Scientist: The target is a nucleotidyltransferase domain-containing protein from Candidatus Acidulodesulfobacterales.

Target sequence: MKSLKTLNLKDNEVQAITELKKRILQLYPDAAIVLFGSKARGDFNKDSDIDLLILLDAAVNSKVESNIISNALSNVYLKYPDNVFNILIKNENEWNHYKGNPFLKENINKEGIYI

Starting minibinder: NYEEMLDLLDETKEYLEELEKKTDDKELKKVIEAMSELADEMIDFVEEYMDEEEDEEDEEIVDDYEREVVRFQRRIARLRKRAKRRLRQ

Structure prediction before any mutation:
């Protein structure tokens, strides 16, 4: 929470991210949430999307994704409808050994902010 | 539920039609029209799911519906940001 407030985000954005984090932790108490992309770098315009990586201890399958979509993300859109989220959901161990797009992995490691 | 979603979409379309009449800004009118068209697409989508009452018990079909709702919410959020940007100017 302290890191989120130091990012010079709009109040509405802070509120939306805070609500999303709260709902995700209610579903997955051990989840880690990492802000990345332009809002983490500070090189955003006011219309930039909110890019989040959600790291879970459990395996990530379609049921886990649906649970986050239905019981967290949708509710946040209802309450804070002016925010656009891009969500990446990964198992933490798989993310640590991620061999896919090396630029994506490297960028998140450099700029990611645990919130 | 589906019926509440349709009521919300109908109310949204009525509001958008009134808002469009109150502005001469061509770019704002385009954004309002895009939101109205998106609402029409979502109405059609919701109505298809209402015709399949047995589908409400199918976990995969309910999951597909909710994914499309969030996709709609995301698309409408982007258009709302464009509209607010025009109003600030």

The structures and binding effects are all predicted from modelled interfaces, not measured.

In the first trial, the binder's arginine 80 changes to methionine. Is the predicted effect on affinity positive, negative or null?

Colleague: Strongly negative. Arg80 rests against target Pro81 and forms a salt bridge with target Asp82. With methionine, the binder has no reliable placement, which suggests those contacts matter. The starting design remains our template, the best so far.

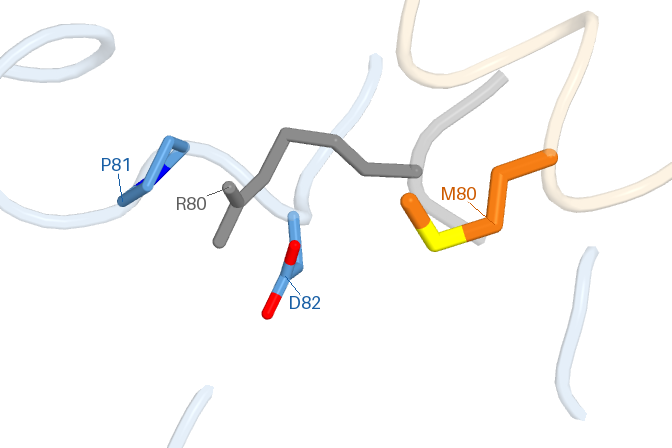
Arginine 80 to methionine, overlaid on the template's pose, with the old side chain gray, the new one orange, and target Pro81 and Asp82 blue. The close-ups each come from a single predicted structure, whose polar contacts are dashed; only those that persist from model to model count as bonds in the text.

Scientist: What is the expected impact of glutamate 66 to tyrosine with arginine 80 to glutamate?

Colleague: Predicted binding strength drops sharply, so neither stays. Binder Glu66 hydrogen-bonds to target Ser70 in the template, but the variant's pose is uncertain. An acid at 80 might repel target Asp82, though tyrosine's bulk could also contribute.

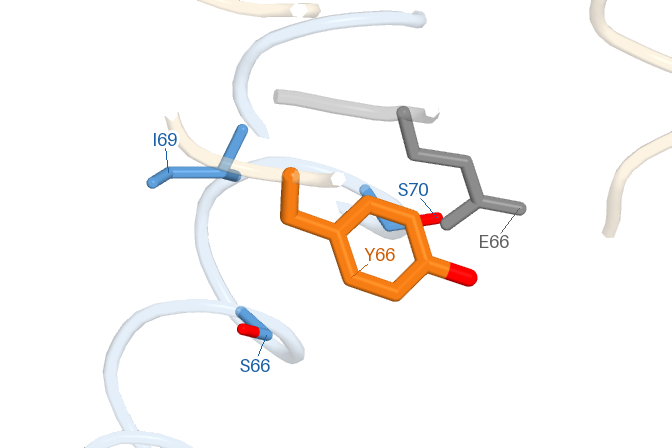
Glutamate 66 to tyrosine, beside target Ser66, Ile69 and Ser70.

Scientist: After valine 70 to tryptophan and glutamine 73 to isoleucine, how well does it bind?

Colleague: Probably far less well, and no dependable pose emerges. Binder Val70 nestles against target Ile69, Leu73, Ser74 and Tyr77, while binder Gln73 hydrogen-bonds to that serine. Tryptophan may be too large, and isoleucine's side chain cannot hydrogen-bond. The template stands.

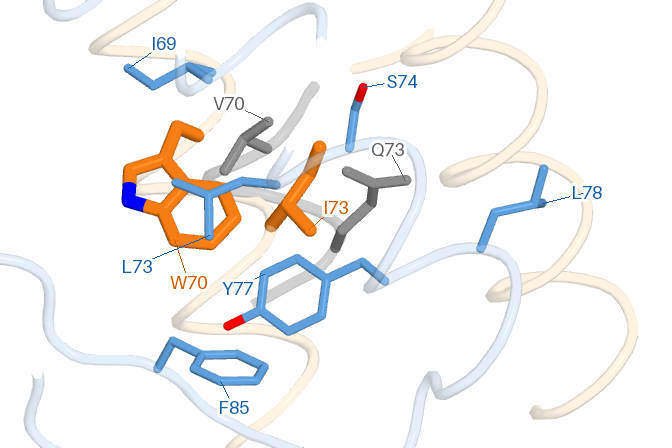
Valine 70 to tryptophan and glutamine 73 to isoleucine, near target Ile69, Leu73, Ser74 and Tyr77.

Scientist: How would glutamine 73 to lysine and arginine 78 to lysine change the interaction?

Colleague: They are predicted to weaken it greatly, so both are dropped. Binder Arg78 pairs with target Asp49 and touches target Val84. Lysine keeps that charge, but at 73 it cannot accept hydrogen bonds as glutamine can. The variant's placement is too uncertain to show which matters.

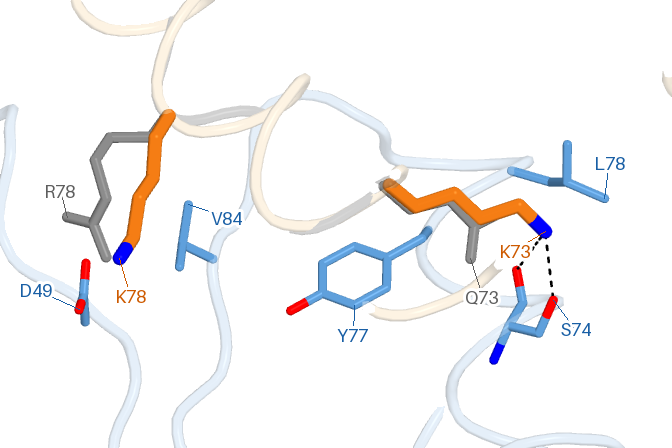
Glutamine 73 to lysine and arginine 78 to lysine, with target Asp49, Ser74, Tyr77 and Val84.

Scientist: Is aspartate 63 to leucine predicted to be positive, negative or null?

Colleague: Positive, and this becomes the template. Aspartate only grazes target Ser66, whereas leucine lies against target Ser62, Glu65 and Ser66. It plausibly covers that helix better and removes a negative charge near Glu65. Binder Glu66 also gains a hydrogen bond to target Ser66, although binder Arg67 and Val70 lose contact with target Ile69 and Tyr77, respectively.

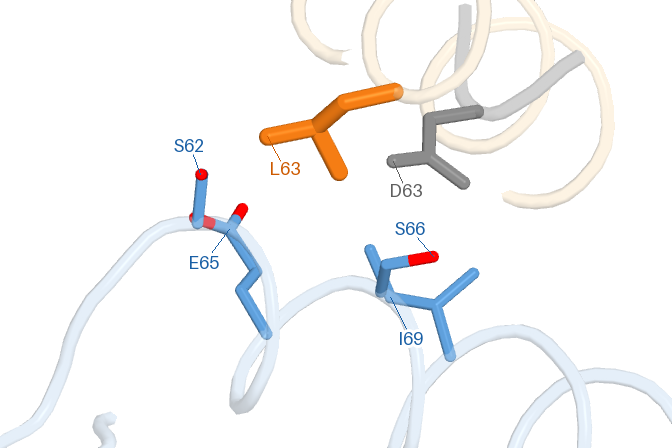
Aspartate 63 to leucine, against target Ser62, Glu65 and Ser66.

Scientist: What impact do glutamate 66 to leucine and arginine 85 to glutamate have?

Colleague: Predicted binding strength is essentially unaffected, so the template stays. Binder Leu66 trades hydrogen bonds with target Ser66 and Ser70 for packing against them and Ile69. Binder position 85 gives up its salt bridge to target Asp47 and touches target Lys46 instead. Some packing elsewhere disappears, so gains and losses may cancel.

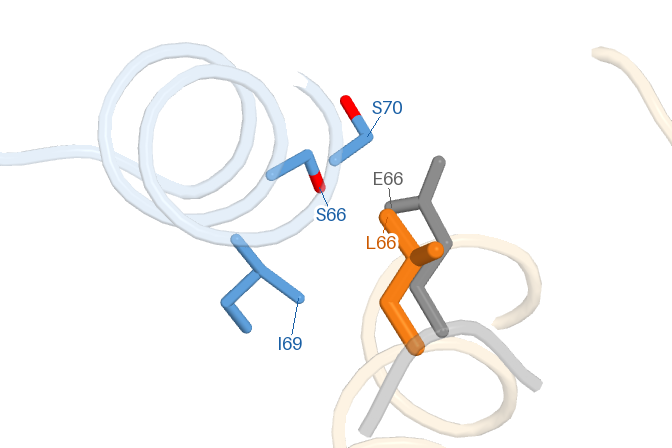
Glutamate 66 to leucine, beside target Ser66, Ile69 and Ser70.

Scientist: How well does it bind after alanine 77 to leucine and arginine 78 to histidine?

Colleague: Probably much less well, with no trustworthy pose, so we keep neither. Binder Ala77 sits against target Tyr77, where leucine may lack room. Histidine, shorter than arginine and mostly neutral, is unlikely to preserve the salt bridge to target Asp49.

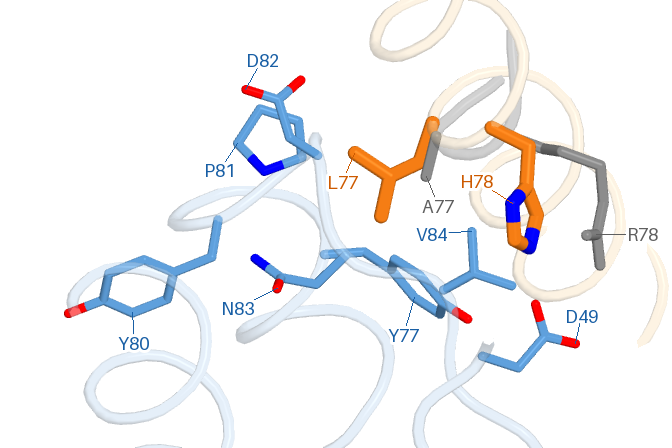
Alanine 77 to leucine and arginine 78 to histidine, overlaid on the template's pose near target Asp49, Tyr77 and Val84.

Scientist: How would alanine 77 to methionine and lysine 84 to arginine affect the interaction?

Colleague: They would weaken it considerably in the predictions, leaving the pose unresolved and the template unchanged. Binder Lys84 forms a salt bridge with target Asp82, which arginine could in principle maintain. Crowding at 77 is therefore plausible, but unproven.

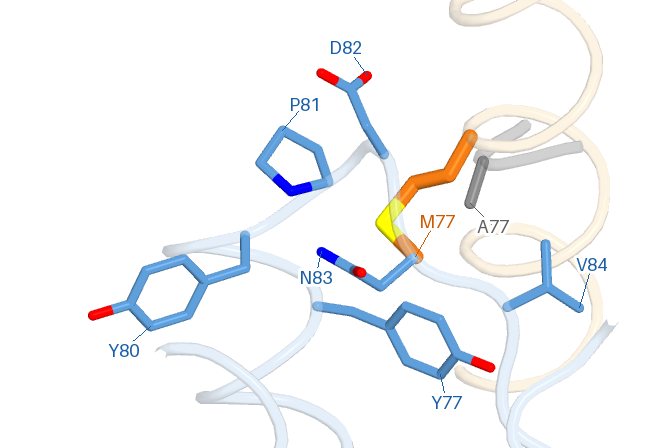
Alanine 77 to methionine, overlaid on the template's pose near target Tyr77, Pro81 and Val84.

Scientist: Is the predicted effect of arginine 74 to glutamate with alanine 77 to leucine positive, negative or null?

Colleague: Strongly negative, so neither is kept. Glu74 retains arginine's packing on target Tyr77 and Val84 and adds a hydrogen bond to that tyrosine. Leu77 reaches target Pro81 as well as Tyr77. Those contacts don't explain the decline. Binder Leu63 does lose touch with target Ser62 and Glu65, and the new acid may be unwelcome near target Asp49.

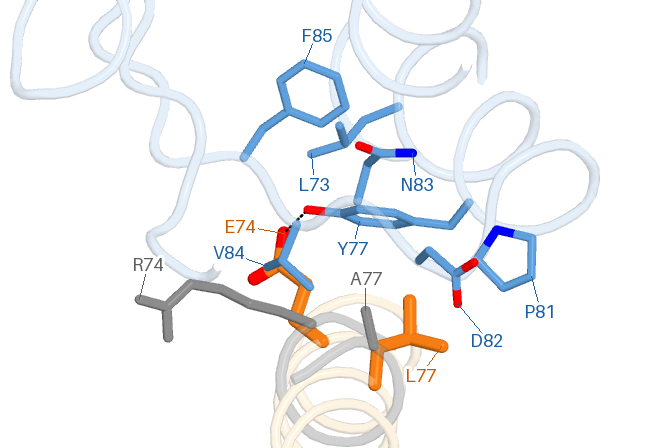
Arginine 74 to glutamate and alanine 77 to leucine, with target Tyr77, Pro81 and Val84.

Scientist: What is the impact of arginine 80 to lysine?

Colleague: Predicted binding strength falls steeply, and the binder has no convincing placement. Arginine stays. Since lysine is also positive, charge alone seems insufficient. Arginine's reach and flat guanidinium group may be what suit target Pro81 and Asp82.

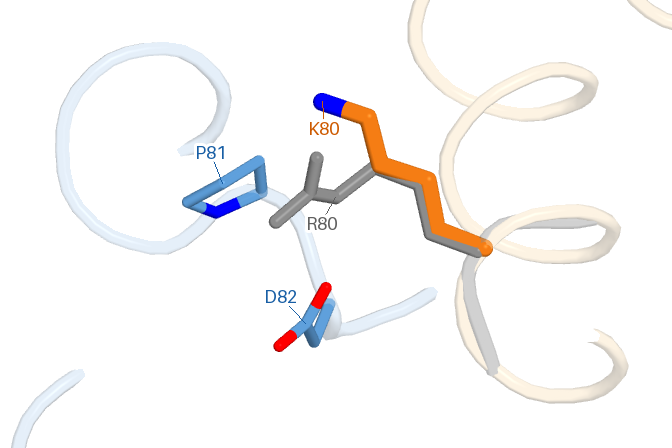
Arginine 80 to lysine, near target Pro81 and Asp82.

Scientist: After glutamate 60 to asparagine, how well does it bind?

Colleague: Probably about as well as before, so the template holds. Glutamate merely brushes target Ser62 and asparagine makes no lasting contact, so there seems little to lose here.

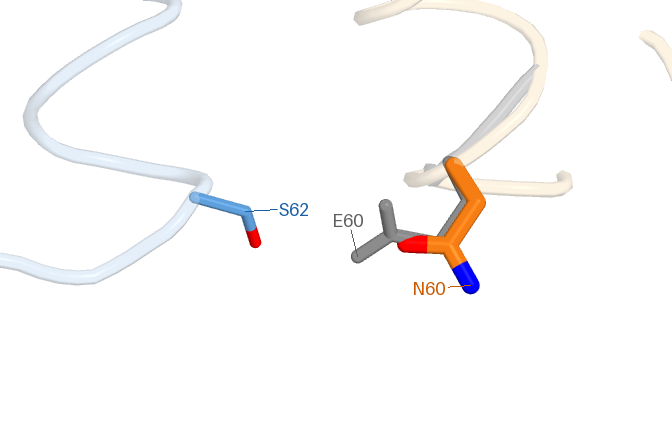
Glutamate 60 to asparagine, near target Ser62.

Scientist: How would arginine 74 to lysine and lysine 81 to glutamine change the interaction?

Colleague: They are predicted to strengthen it, and both enter the template. Lys74 keeps touching target Val84, leaves Tyr77 and hydrogen-bonds to Asn86. Gln81 swaps lysine's hydrogen bonds to the backbone of target Lys46 and Ser48 for one to the backbone of Asp82. Binder Arg80 also bonds to target Pro81's backbone. These polar pairings may fit better, but neither change can take sole credit.

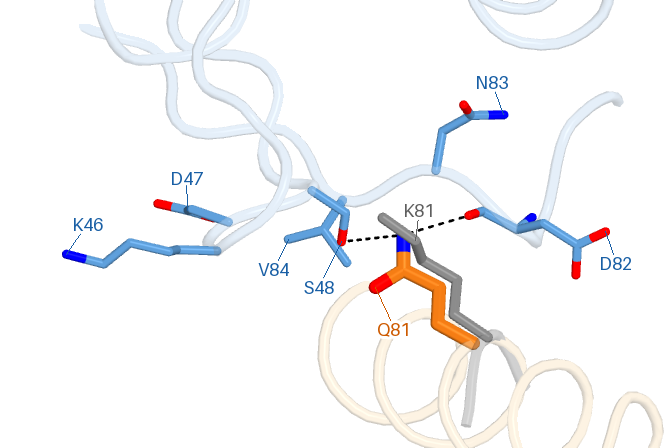
Lysine 81 to glutamine, among target Lys46, Asp47, Ser48 and Asp82.

Scientist: Are leucine 63 to lysine and arginine 80 to tyrosine predicted to be positive, negative or null?

Colleague: Strongly negative, with no secure pose, so both are discarded. They remove the leucine covering target Ser62, Glu65 and Ser66, and the arginine pairing with target Asp82. Earlier trials suggest that losing Arg80 could be enough.

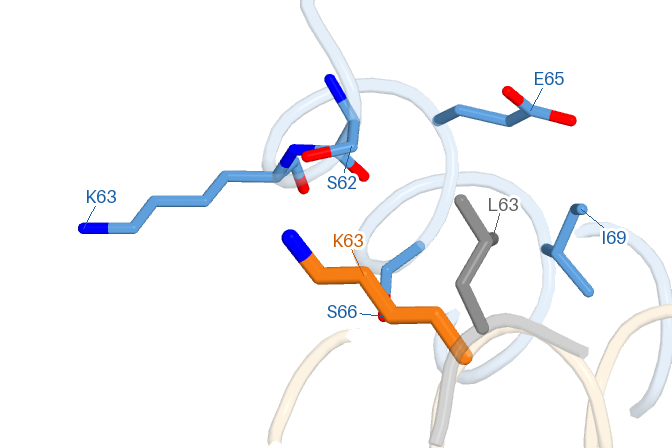
Leucine 63 to lysine, overlaid on the template's pose near target Ser62, Glu65 and Ser66.

Scientist: What impact do leucine 8 to phenylalanine and alanine 83 to isoleucine have?

Colleague: Predicted binding strength increases, and both are carried forward. Leu8, on the binder's first helix, has no stable contact, but phenylalanine reaches target Leu78 and Pro81. Binder Met5 joins it on Leu78, and binder Lys74 bonds to target Phe85's backbone, while Arg80 loses its backbone bond. The added hydrophobic patch is a likely explanation. Position 83 makes no steady target contact either way, though isoleucine could help indirectly.

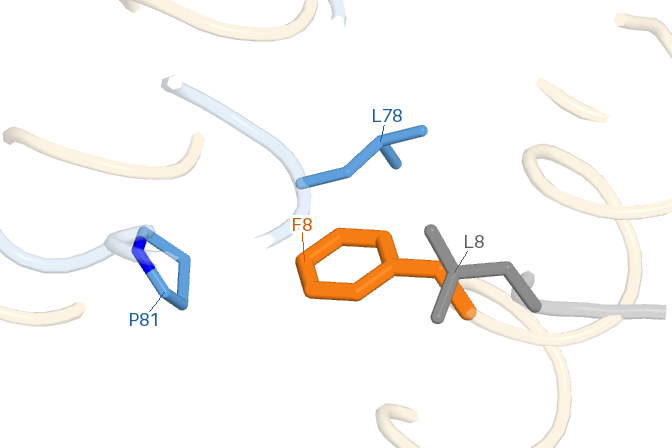
Leucine 8 to phenylalanine, with the old binder overlaid on the new pose beside target Leu78 and Pro81.

Scientist: How well does it bind after arginine 85 to tyrosine?

Colleague: Probably about as well, so the template is retained. The salt bridge to target Asp47 goes, and tyrosine finds no steady partner. Elsewhere, binder Gln81 hydrogen-bonds to target Ser48, and binder Arg88 approaches the like-charged target Lys10. As with glutamate here, the bridge appears dispensable.

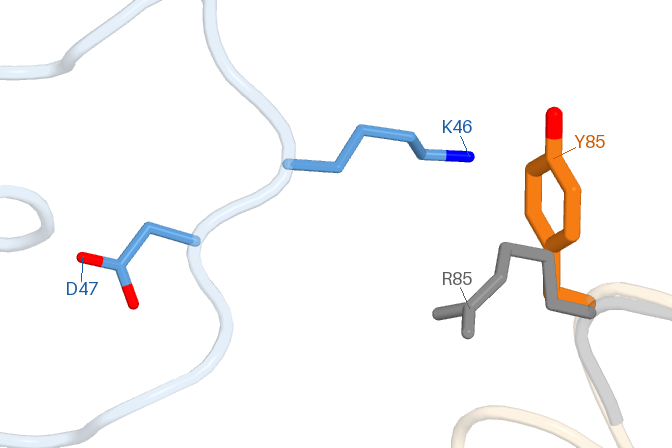
Arginine 85 to tyrosine, near target Lys46 and Asp47.

Scientist: How would alanine 77 to isoleucine and arginine 80 to isoleucine change the interaction?

Colleague: They would weaken it severely by prediction, leaving its placement in doubt, so neither stays. Binder Ala77 lightly touches target Tyr77 and the Pro81 to Val84 stretch, where a branched side chain may not fit. Isoleucine at 80 also cannot form the Asp82 salt bridge.

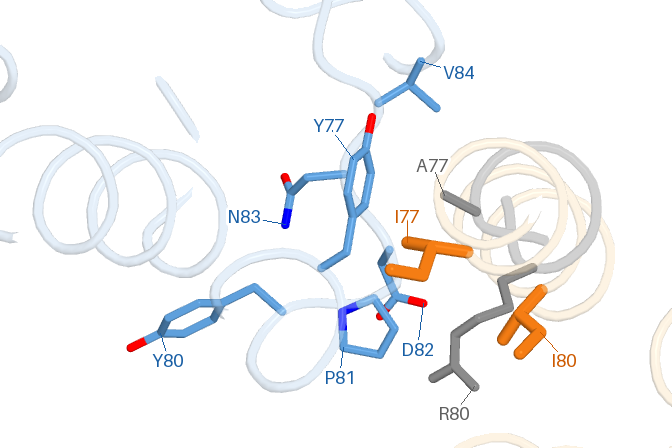
Alanine 77 to isoleucine and arginine 80 to isoleucine, overlaid on the template's pose near target Tyr77, Pro81 and Asp82.

Scientist: Which design comes out best overall?

Colleague: The one carrying Phe8, Leu63, Lys74, Gln81 and Ile83. It is predicted to bind far better than the start, and its modelled interface is confident.

Final sequence: NYEEMLDFLDETKEYLEELEKKTDDKELKKVIEAMSELADEMIDFVEEYMDEEEDEEDEEIVLDYEREVVRFQKRIARLRQRIKRRLRQ

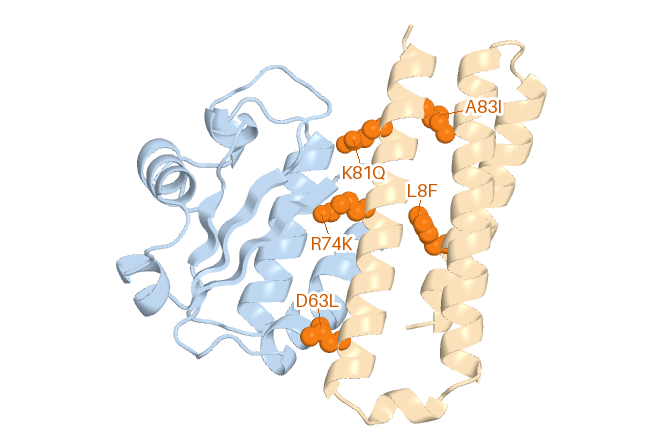
The final complex, with the target pale blue, the binder pale orange and the side chains that differ from the start as orange spheres.

Scientist: So what does this target want from a binder?

Colleague: The predictions favor an interface carried mainly by the binder's fourth helix. Along the target's helix, they favor nonpolar Leu63 over Ser62, Glu65 and Ser66, compact Val70 against Ile69 and Leu73, and Gln73 hydrogen-bonding to Ser74. From the binder's first helix, Met5 and Phe8 add hydrophobic cover around target Leu78.

The target's acidic loops suit positive side chains: binder Arg78 for Asp49, and Lys84 and especially Arg80 for Asp82. Binder Lys74 and Gln81, favored as a pair, supply hydrogen bonds to the target's strand and loop. Binder positions 60 and 85 look tolerant.

Above all, avoid replacing Arg80, even with lysine. The predictions also discourage enlarging Ala77, putting bulk at 70 or an acid at 74, and replacing Gln73 or Arg78, though each of these appears only alongside another change.